Substitutions in a nanobody designed against a Brachyspira RelE/ParE family toxin

The target was a type II toxin-antitoxin system RelE/ParE family toxin from Brachyspira.

Target sequence: MNIEFYKNSNGKEPVKDFIDSLSSDNKKLFSAKILTVSKLLQKDIISRELFKKISEDIWEIRFKNIRVFVFIKNYNMYLLHAIIKKRDDIPKRDLNLAIKRAKEIKDYIK

Starting nanobody sequence, numbered sequentially like the target: QVQLVESGGGLVQAGGSLRLSCAASGSINIRLGEGWYRQAPGKQRELVAAILFLGVLDYADSVKGRFTLSRDNAKNTVYLQMNSLKPEDTAVYYCNVYSSGDYWGQGTQVTVSS

Here is the predicted structure of the unmutated complex.
Amino acid sequence: MNIEFYKNSNGKEPVKDFIDSLSSDNKKLFSAKILTVSKLLQKDIISRELFKKISEDIWEIRFKNIRVFVFIKNYNMYLLHAIIKKRDDIPKRDLNLAIKRAKEIKDYIK
Amino acid sequence: QVQLVESGGGLVQAGGSLRLSCAASGSINIRLGEGWYRQAPGKQRELVAAILFLGVLDYADSVKGRFTLSRDNAKNTVYLQMNSLKPEDTAVYYCNVYSSGDYWGQGTQVTVSS
Repeated sequence: MNIEFYKNSNGKEPVKDFIDSLSSDNKKLFSAKILTVSKLLQKDIISRELFKKISEDIWEIRFKNIRVFVFIKNYNMYLLHAIIKKRDDIPKRDLNLAIKRAKEIKDYIK
Repeated sequence: QVQLVESGGGLVQAGGSLRLSCAASGSINIRLGEGWYRQAPGKQRELVAAILFLGVLDYADSVKGRFTLSRDNAKNTVYLQMNSLKPEDTAVYYCNVYSSGDYWGQGTQVTVSS
């Protein structure tokens, strides 16, 4: 499984910046979670505790109150957007942003 | 394609030290995990030490304070410095890199005599 960060038109990587701002403990949890998820996906194993399908090819990786939206295609995982979840529901703005960024990547990899 | 070559294993007396090396060849993108596992006869393979995504270090509790994992980026090589070795550390040690694929070395024997 290849991992890629979404890069905006200014060359910034919002998910990378979000992760760099995390505590050392949360960085370790995220790094371990990404490894686990990537190994399971390589074997075509889906864990509903680790993943939630959001839309076509778009998934949410979950750990603690952090949610990371990813686009997965052809064994490439693109890290689209990350939030700290403060309520039970994911804000519609954040979901729409992940969908928009996934569409940008779909158009680029054609 | 990534190929891994381990070296540095051998026989050592309890309390001694060894340094394992794992040289990687081939093109490697973002590494999600890179380090060492070990397997003793009749036991399951277990994590010893790894450098995770973003450079986060993860050590097994049984080796914390005794083993140190480091990386030389110029040589594309990971080192495991093993100090204060115990007979319980006797195992085949395997280098592992997980990136676009799951790559394993052939293993190197470490034997710690009392």

All structures and outcomes described here came from computation, and none from an assay.

The first substitution, Leu54Met, changed a binder CDR2 residue that lay against target Ile19. The variant's predicted affinity came out ahead of the starting design's, and it became the working design. Met54 kept Ile19 and also reached target Phe5 and Lys16, while binder Phe53 gained target Leu79. The longer, more flexible side chain probably fitted this largely nonpolar surface better.

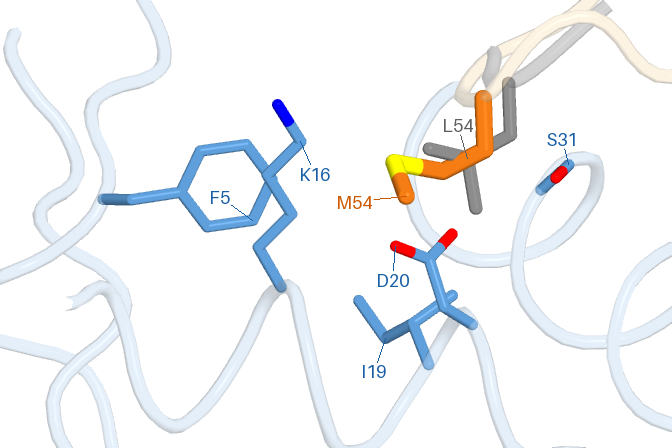
Leu54Met is shown with the old side chain in gray, the new in orange, and target Phe5, Lys16, Ile19, Asp20 and Ser31 in blue. Each close-up shows one of several predicted models, with close polar atoms joined by dashes; a bond that most other predictions lack is treated as absent in the text.

Asp102Ser removed a CDR3 carboxylate that only grazed target Lys39. This form was predicted to perform worse than the working design and was dropped. It could not be placed reliably on the target, although a lost attraction to the lysine was a plausible cause.

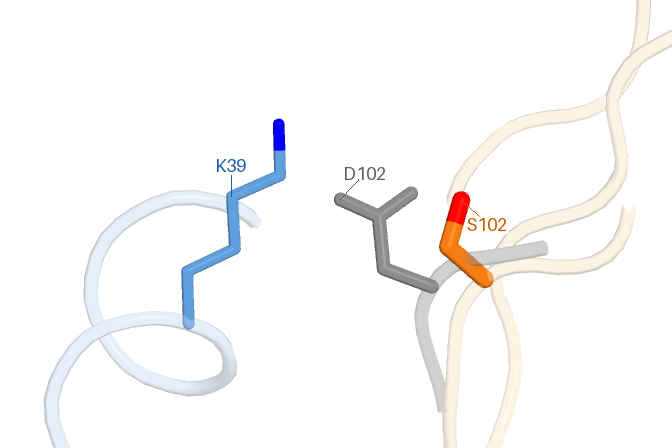
Asp102Ser is shown with target Lys39.

Ser99Asn enlarged a CDR3 residue in marginal contact with target Met1 and Asn2. The prediction was of weakened binding relative to the working design. Asn99 brushed only Met1, and binder Asp102 gained a salt bridge to target Lys39. These contacts did not explain the decline.

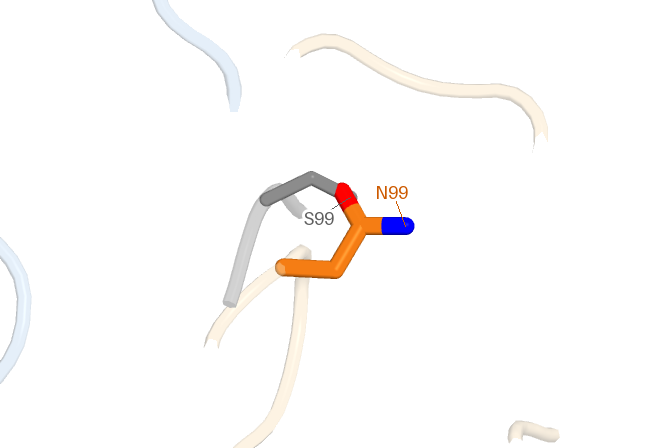
Ser99Asn is shown with no target residue near enough to draw.

Ser99Pro replaced the same serine beside target Met1 and Asn2. According to the prediction, it made the binder worse at holding the target, so serine stayed. No dependable complex emerged. Proline restricts the backbone and lacks an amide hydrogen, either of which might have disturbed the loop.

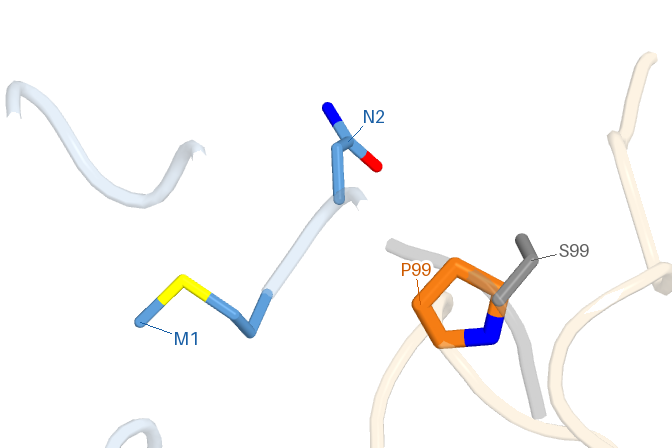
Ser99Pro is shown with target Met1 and Asn2.

Leu52Ser shortened a CDR2 side chain that rested on Ser31, in a target helix. Predicted affinity fell far below that of the working design, and the binding geometry was uncertain. A small, polar serine probably could not cover the helix surface as leucine had.

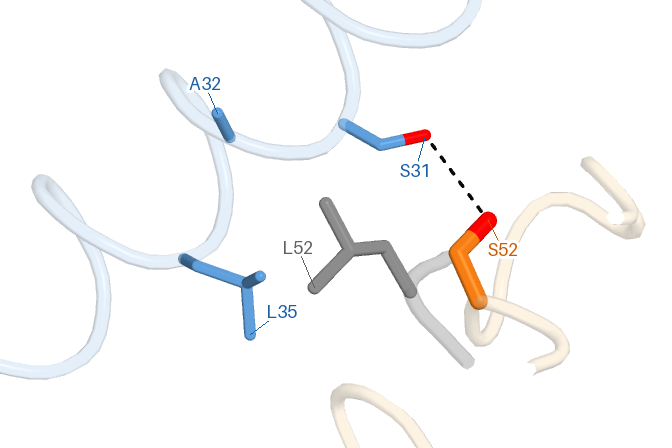
Leu52Ser is shown with target Ser31, Ala32 and Leu35.

Phe53Asn and Val56Asp were made together in CDR2. Phe53 had contacted target Ile3, Phe5, Phe30, Ser31, Ile34 and Leu79, with a backbone hydrogen bond to Ser31, while Val56 had lain against target Lys27, Lys28 and Ser31. The variant's computed affinity came out far behind the working design's, with no reliable pose. Loss of nonpolar packing was the likely cause, but this design could not apportion it between the substitutions.

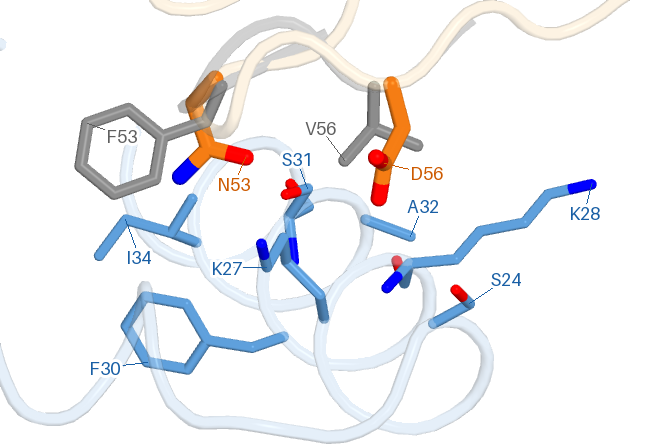
Phe53Asn and Val56Asp are overlaid on the earlier pose, with target Lys27, Lys28, Phe30, Ser31 and Ile34.

Asp102Trp put a large aromatic group in place of the CDR3 aspartate near target Lys39. This form was predicted to perform far worse than the working design, and its placement was unresolved. Since serine had cost less, tryptophan's bulk may have compounded the loss of charge.

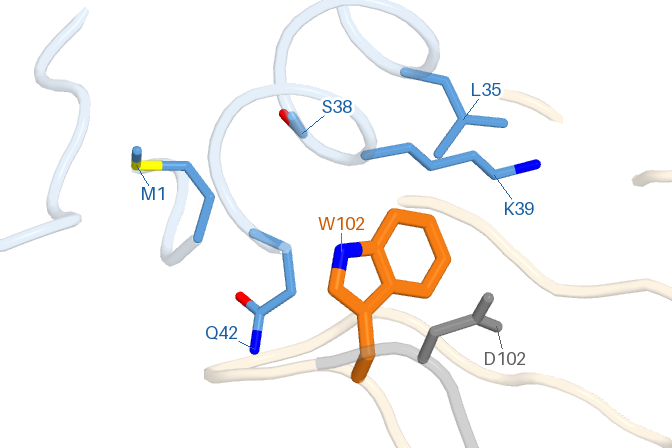
Asp102Trp is shown with target Met1, Leu35, Ser38, Lys39 and Gln42.

Ser100Leu altered a CDR3 residue whose backbone was hydrogen-bonded to that of target Met1. Modelled binding weakened relative to the working design. No trustworthy contacts were available, but a bulky nonpolar group may have suited this loop position poorly.

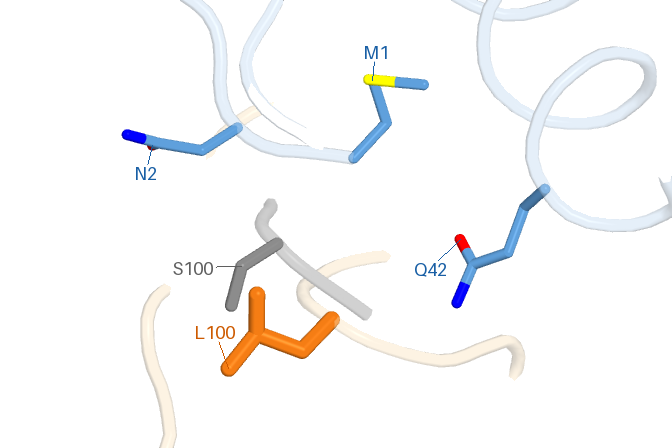
Ser100Leu is shown with target Met1, Asn2 and Gln42.

Tyr98Phe removed the hydroxyl from a CDR3 residue that lay along target Leu35, Ser38 and Lys39 and hydrogen-bonded to the backbone of the latter two. According to the prediction, the binder held the target about as well as before, and the working design was retained. Phe98 lost the hydrogen bonds but kept the packing and added target Met1 and Gln42, which may have compensated.

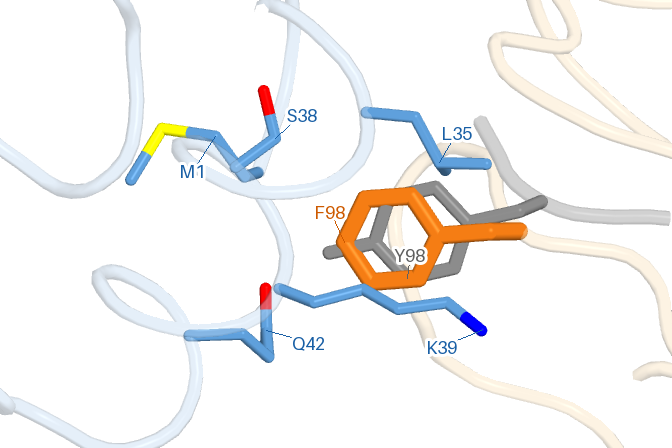
Tyr98Phe is shown with target Met1, Leu35, Ser38, Lys39 and Gln42.

Ser100Gly and Asp102Trp together changed the CDR3 residues that bonded to target Met1 and skirted target Lys39, respectively. Expected affinity was greatly reduced from that of the working design, and no pose was convincing. Asp102Trp alone had caused a large loss, so glycine evidently did not rescue it, and its own effect remained unknown.

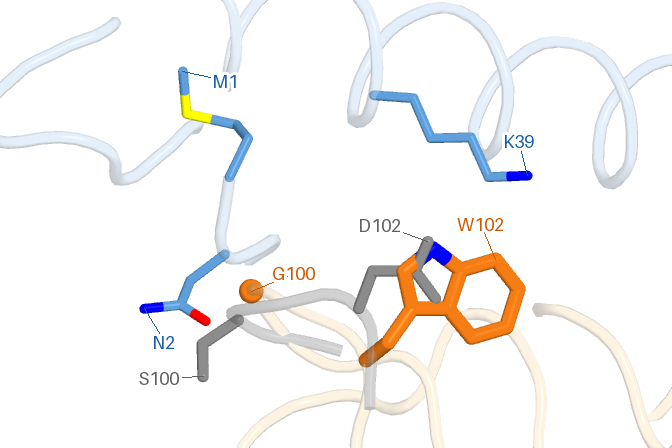
Ser100Gly and Asp102Trp are shown with target Met1, Asn2 and Lys39.

Tyr98His and Ser100Asn replaced the ring lying on target Leu35, Ser38 and Lys39 and the serine bonded to target Met1. The variant's predicted affinity came out ahead of the working design's, and both substitutions were carried forward. His98 kept the ring's packing and hydrogen-bonded to Ser38, the Asn100 backbone bonded to target Gln42, and binder Ser99 took over the backbone pairing with Met1. Target Lys39 gained a hydrogen bond from binder Asn96 and a salt bridge from binder Asp102. This polar network probably outweighed the loss of target Leu79 and Lys16 from the CDR2 contacts, although neither substitution could be credited alone.

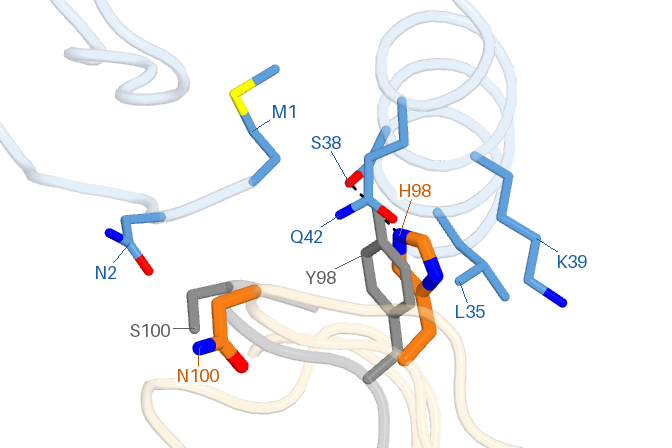
Tyr98His and Ser100Asn are shown with target Met1, Leu35, Ser38, Lys39 and Gln42.

Phe53Asn was next made alone, removing the CDR2 ring that sat among target Ile3, Phe5, Phe30, Ser31 and Ile34. This form was predicted to perform far worse than the working design and could not be positioned with confidence. A small amide was presumably a poor replacement in so hydrophobic a site, which could also account for the earlier result with Val56Asp.

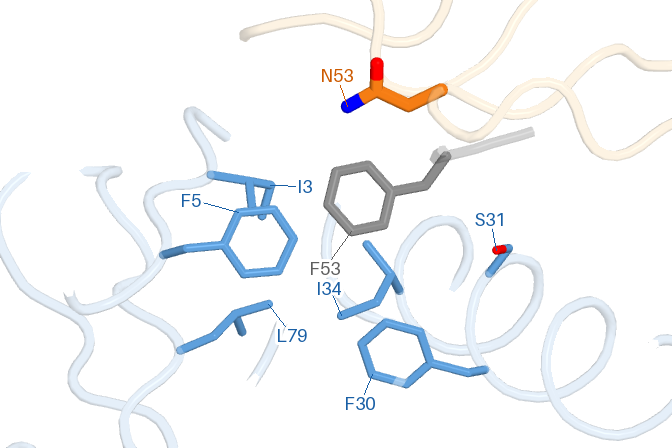
Phe53Asn is overlaid on the earlier pose, with target Ile3, Phe5, Phe30, Ser31, Ile34 and Leu79.

Leu57Asp and His98Tyr changed a CDR2 leucine at the fringe of target Lys28 and the CDR3 histidine on target Leu35, Ser38 and Lys39. The prediction was of weakened binding relative to the working design. Asp57 formed no salt bridge with Lys28, and Tyr98 bonded to the Ser38 backbone. Binder Asn96 lost its bond to Lys39, Val56 lost target Ser31, and Met54 exchanged target Phe5 for Lys27. These scattered changes suggested a shifted interface, which either substitution might have caused.

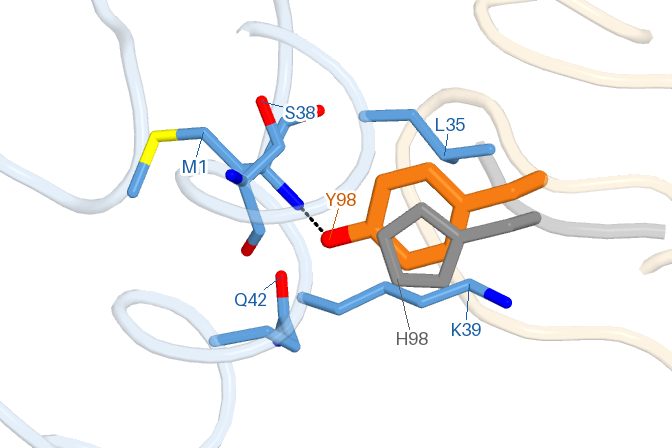
His98Tyr is shown with target Met1, Leu35, Ser38, Lys39 and Gln42.

Leu52Phe enlarged the CDR2 leucine, which now rested on target Ser31 and Ala32. According to the prediction, the variant was far worse than the working design at holding the target. Its pose was undetermined, but the rigid ring may have been too large to fit against the helix.

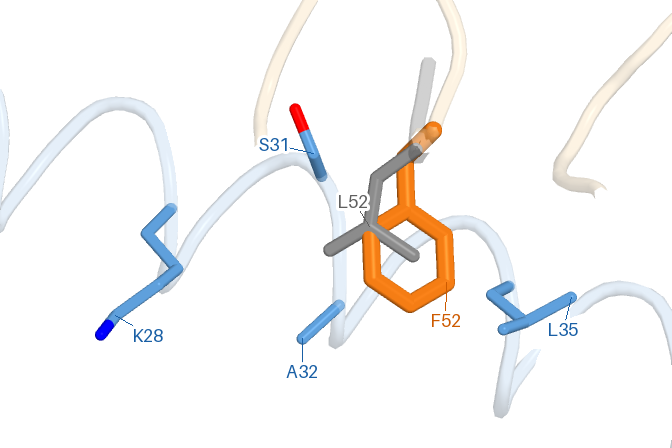
Leu52Phe is overlaid on the earlier pose, with target Lys28, Ser31, Ala32 and Leu35.

Leu52Arg placed a long, charged side chain at the same site over target Ser31 and Ala32. Computed affinity was sharply reduced from that of the working design, again without a credible pose. Burying a positive charge near target Lys28 was probably unfavorable. Together, the variants at this position suggested that both leucine's size and its nonpolar character mattered.

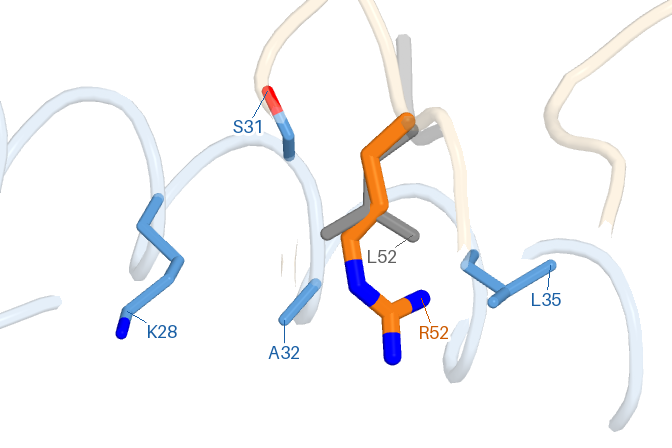
Leu52Arg is overlaid on the earlier pose, with target Lys28, Ser31, Ala32 and Leu35.

Ile30Asn changed a CDR1 residue in glancing contact with target Ile3. The variant's predicted affinity came out ahead of the working design's, and the substitution was kept. Asn30 only brushed target Met1 and Asn2, and binder Asn29 lost a hydrogen bond to Asn2, so the contacts did not explain the gain. A polar residue may simply have suited this peripheral position.

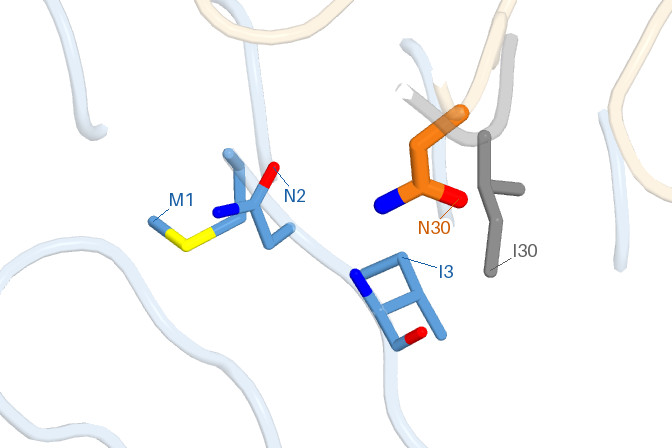
Ile30Asn is shown with target Met1, Asn2 and Ile3.

Ser99Leu replaced the CDR3 serine whose backbone now paired with that of target Met1. This form was predicted to perform worse than the working design, although Leu99 kept the hydrogen bond. As asparagine and proline had also fared worse, the loop may have needed a small, unconstrained residue here.

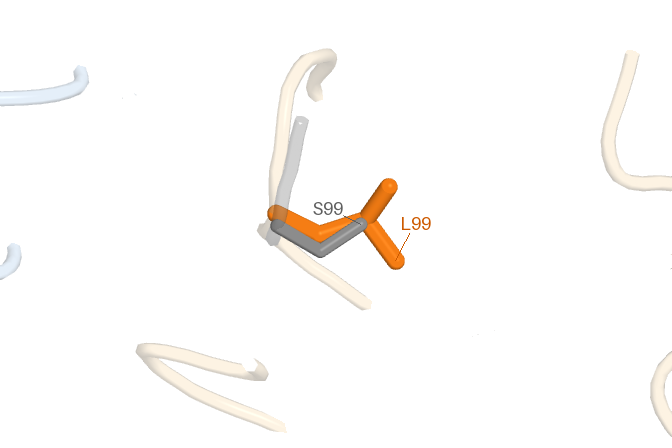
Ser99Leu is shown with no target residue near enough to draw.

Met54Leu and His98Tyr restored two starting residues. Met54 had touched target Phe5 and Ile19, while His98 had touched target Leu35, Ser38, Lys39 and Gln42 and hydrogen-bonded to Ser38. Modelled binding weakened relative to the working design. Leu54 exchanged Ile19 for target Phe30, Tyr98 bonded to Gln42 and the Ser38 backbone, and binder Asp102 lost its salt bridge to Lys39. The lost contacts may have outweighed the new ones, but the two reversions were not separated.

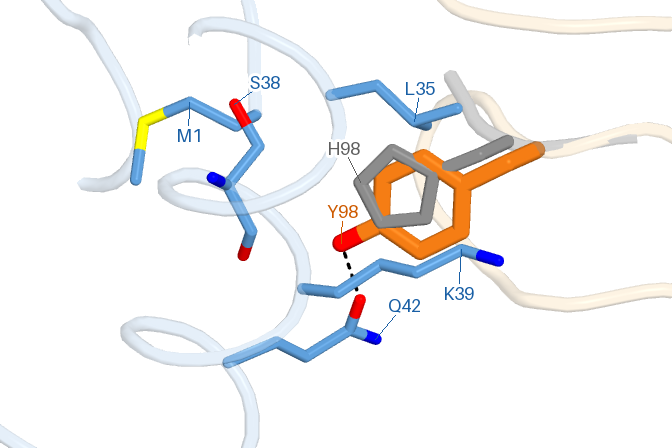
His98Tyr is shown with target Met1, Leu35, Ser38, Lys39 and Gln42.

The best design overall carried Ile30Asn, Leu54Met, Tyr98His and Ser100Asn. It was predicted to bind far better than the starting nanobody, and its interface was modelled with moderate confidence.

Final nanobody sequence: QVQLVESGGGLVQAGGSLRLSCAASGSINNRLGEGWYRQAPGKQRELVAAILFMGVLDYADSVKGRFTLSRDNAKNTVYLQMNSLKPEDTAVYYCNVHSNGDYWGQGTQVTVSS

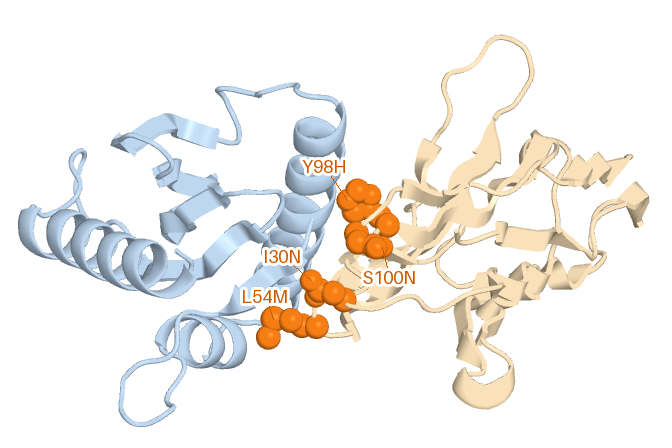
The final complex is shown with the target in pale blue, the binder in pale orange, and side chains differing from the start as orange spheres.

Against this target, the predictions favored a nonpolar CDR2, with an aromatic ring at binder position 53 among target Ile3, Phe5, Phe30 and Ile34, a medium-sized leucine at 52 against target Ser31 and Ala32, and a flexible methionine at 54 reaching target Phe5 and Ile19. Binder Leu32 and Val56 added packing and Asp58 formed a salt bridge with target Lys28, though none was varied alone. At peripheral binder position 30, asparagine was preferred to isoleucine.

In CDR3, the predictions favored a mainly polar surface, with a ring at 98 along the target helix, best as histidine paired with Asn100, a small serine at 99 beside target Met1, and an aspartate at 102 facing target Lys39. They argued against replacing Phe53 with a small polar residue, making position 52 smaller, bulkier or charged, putting a larger residue or proline at 99, placing leucine at 100, and removing the charge at 102, especially in favor of a bulky aromatic group.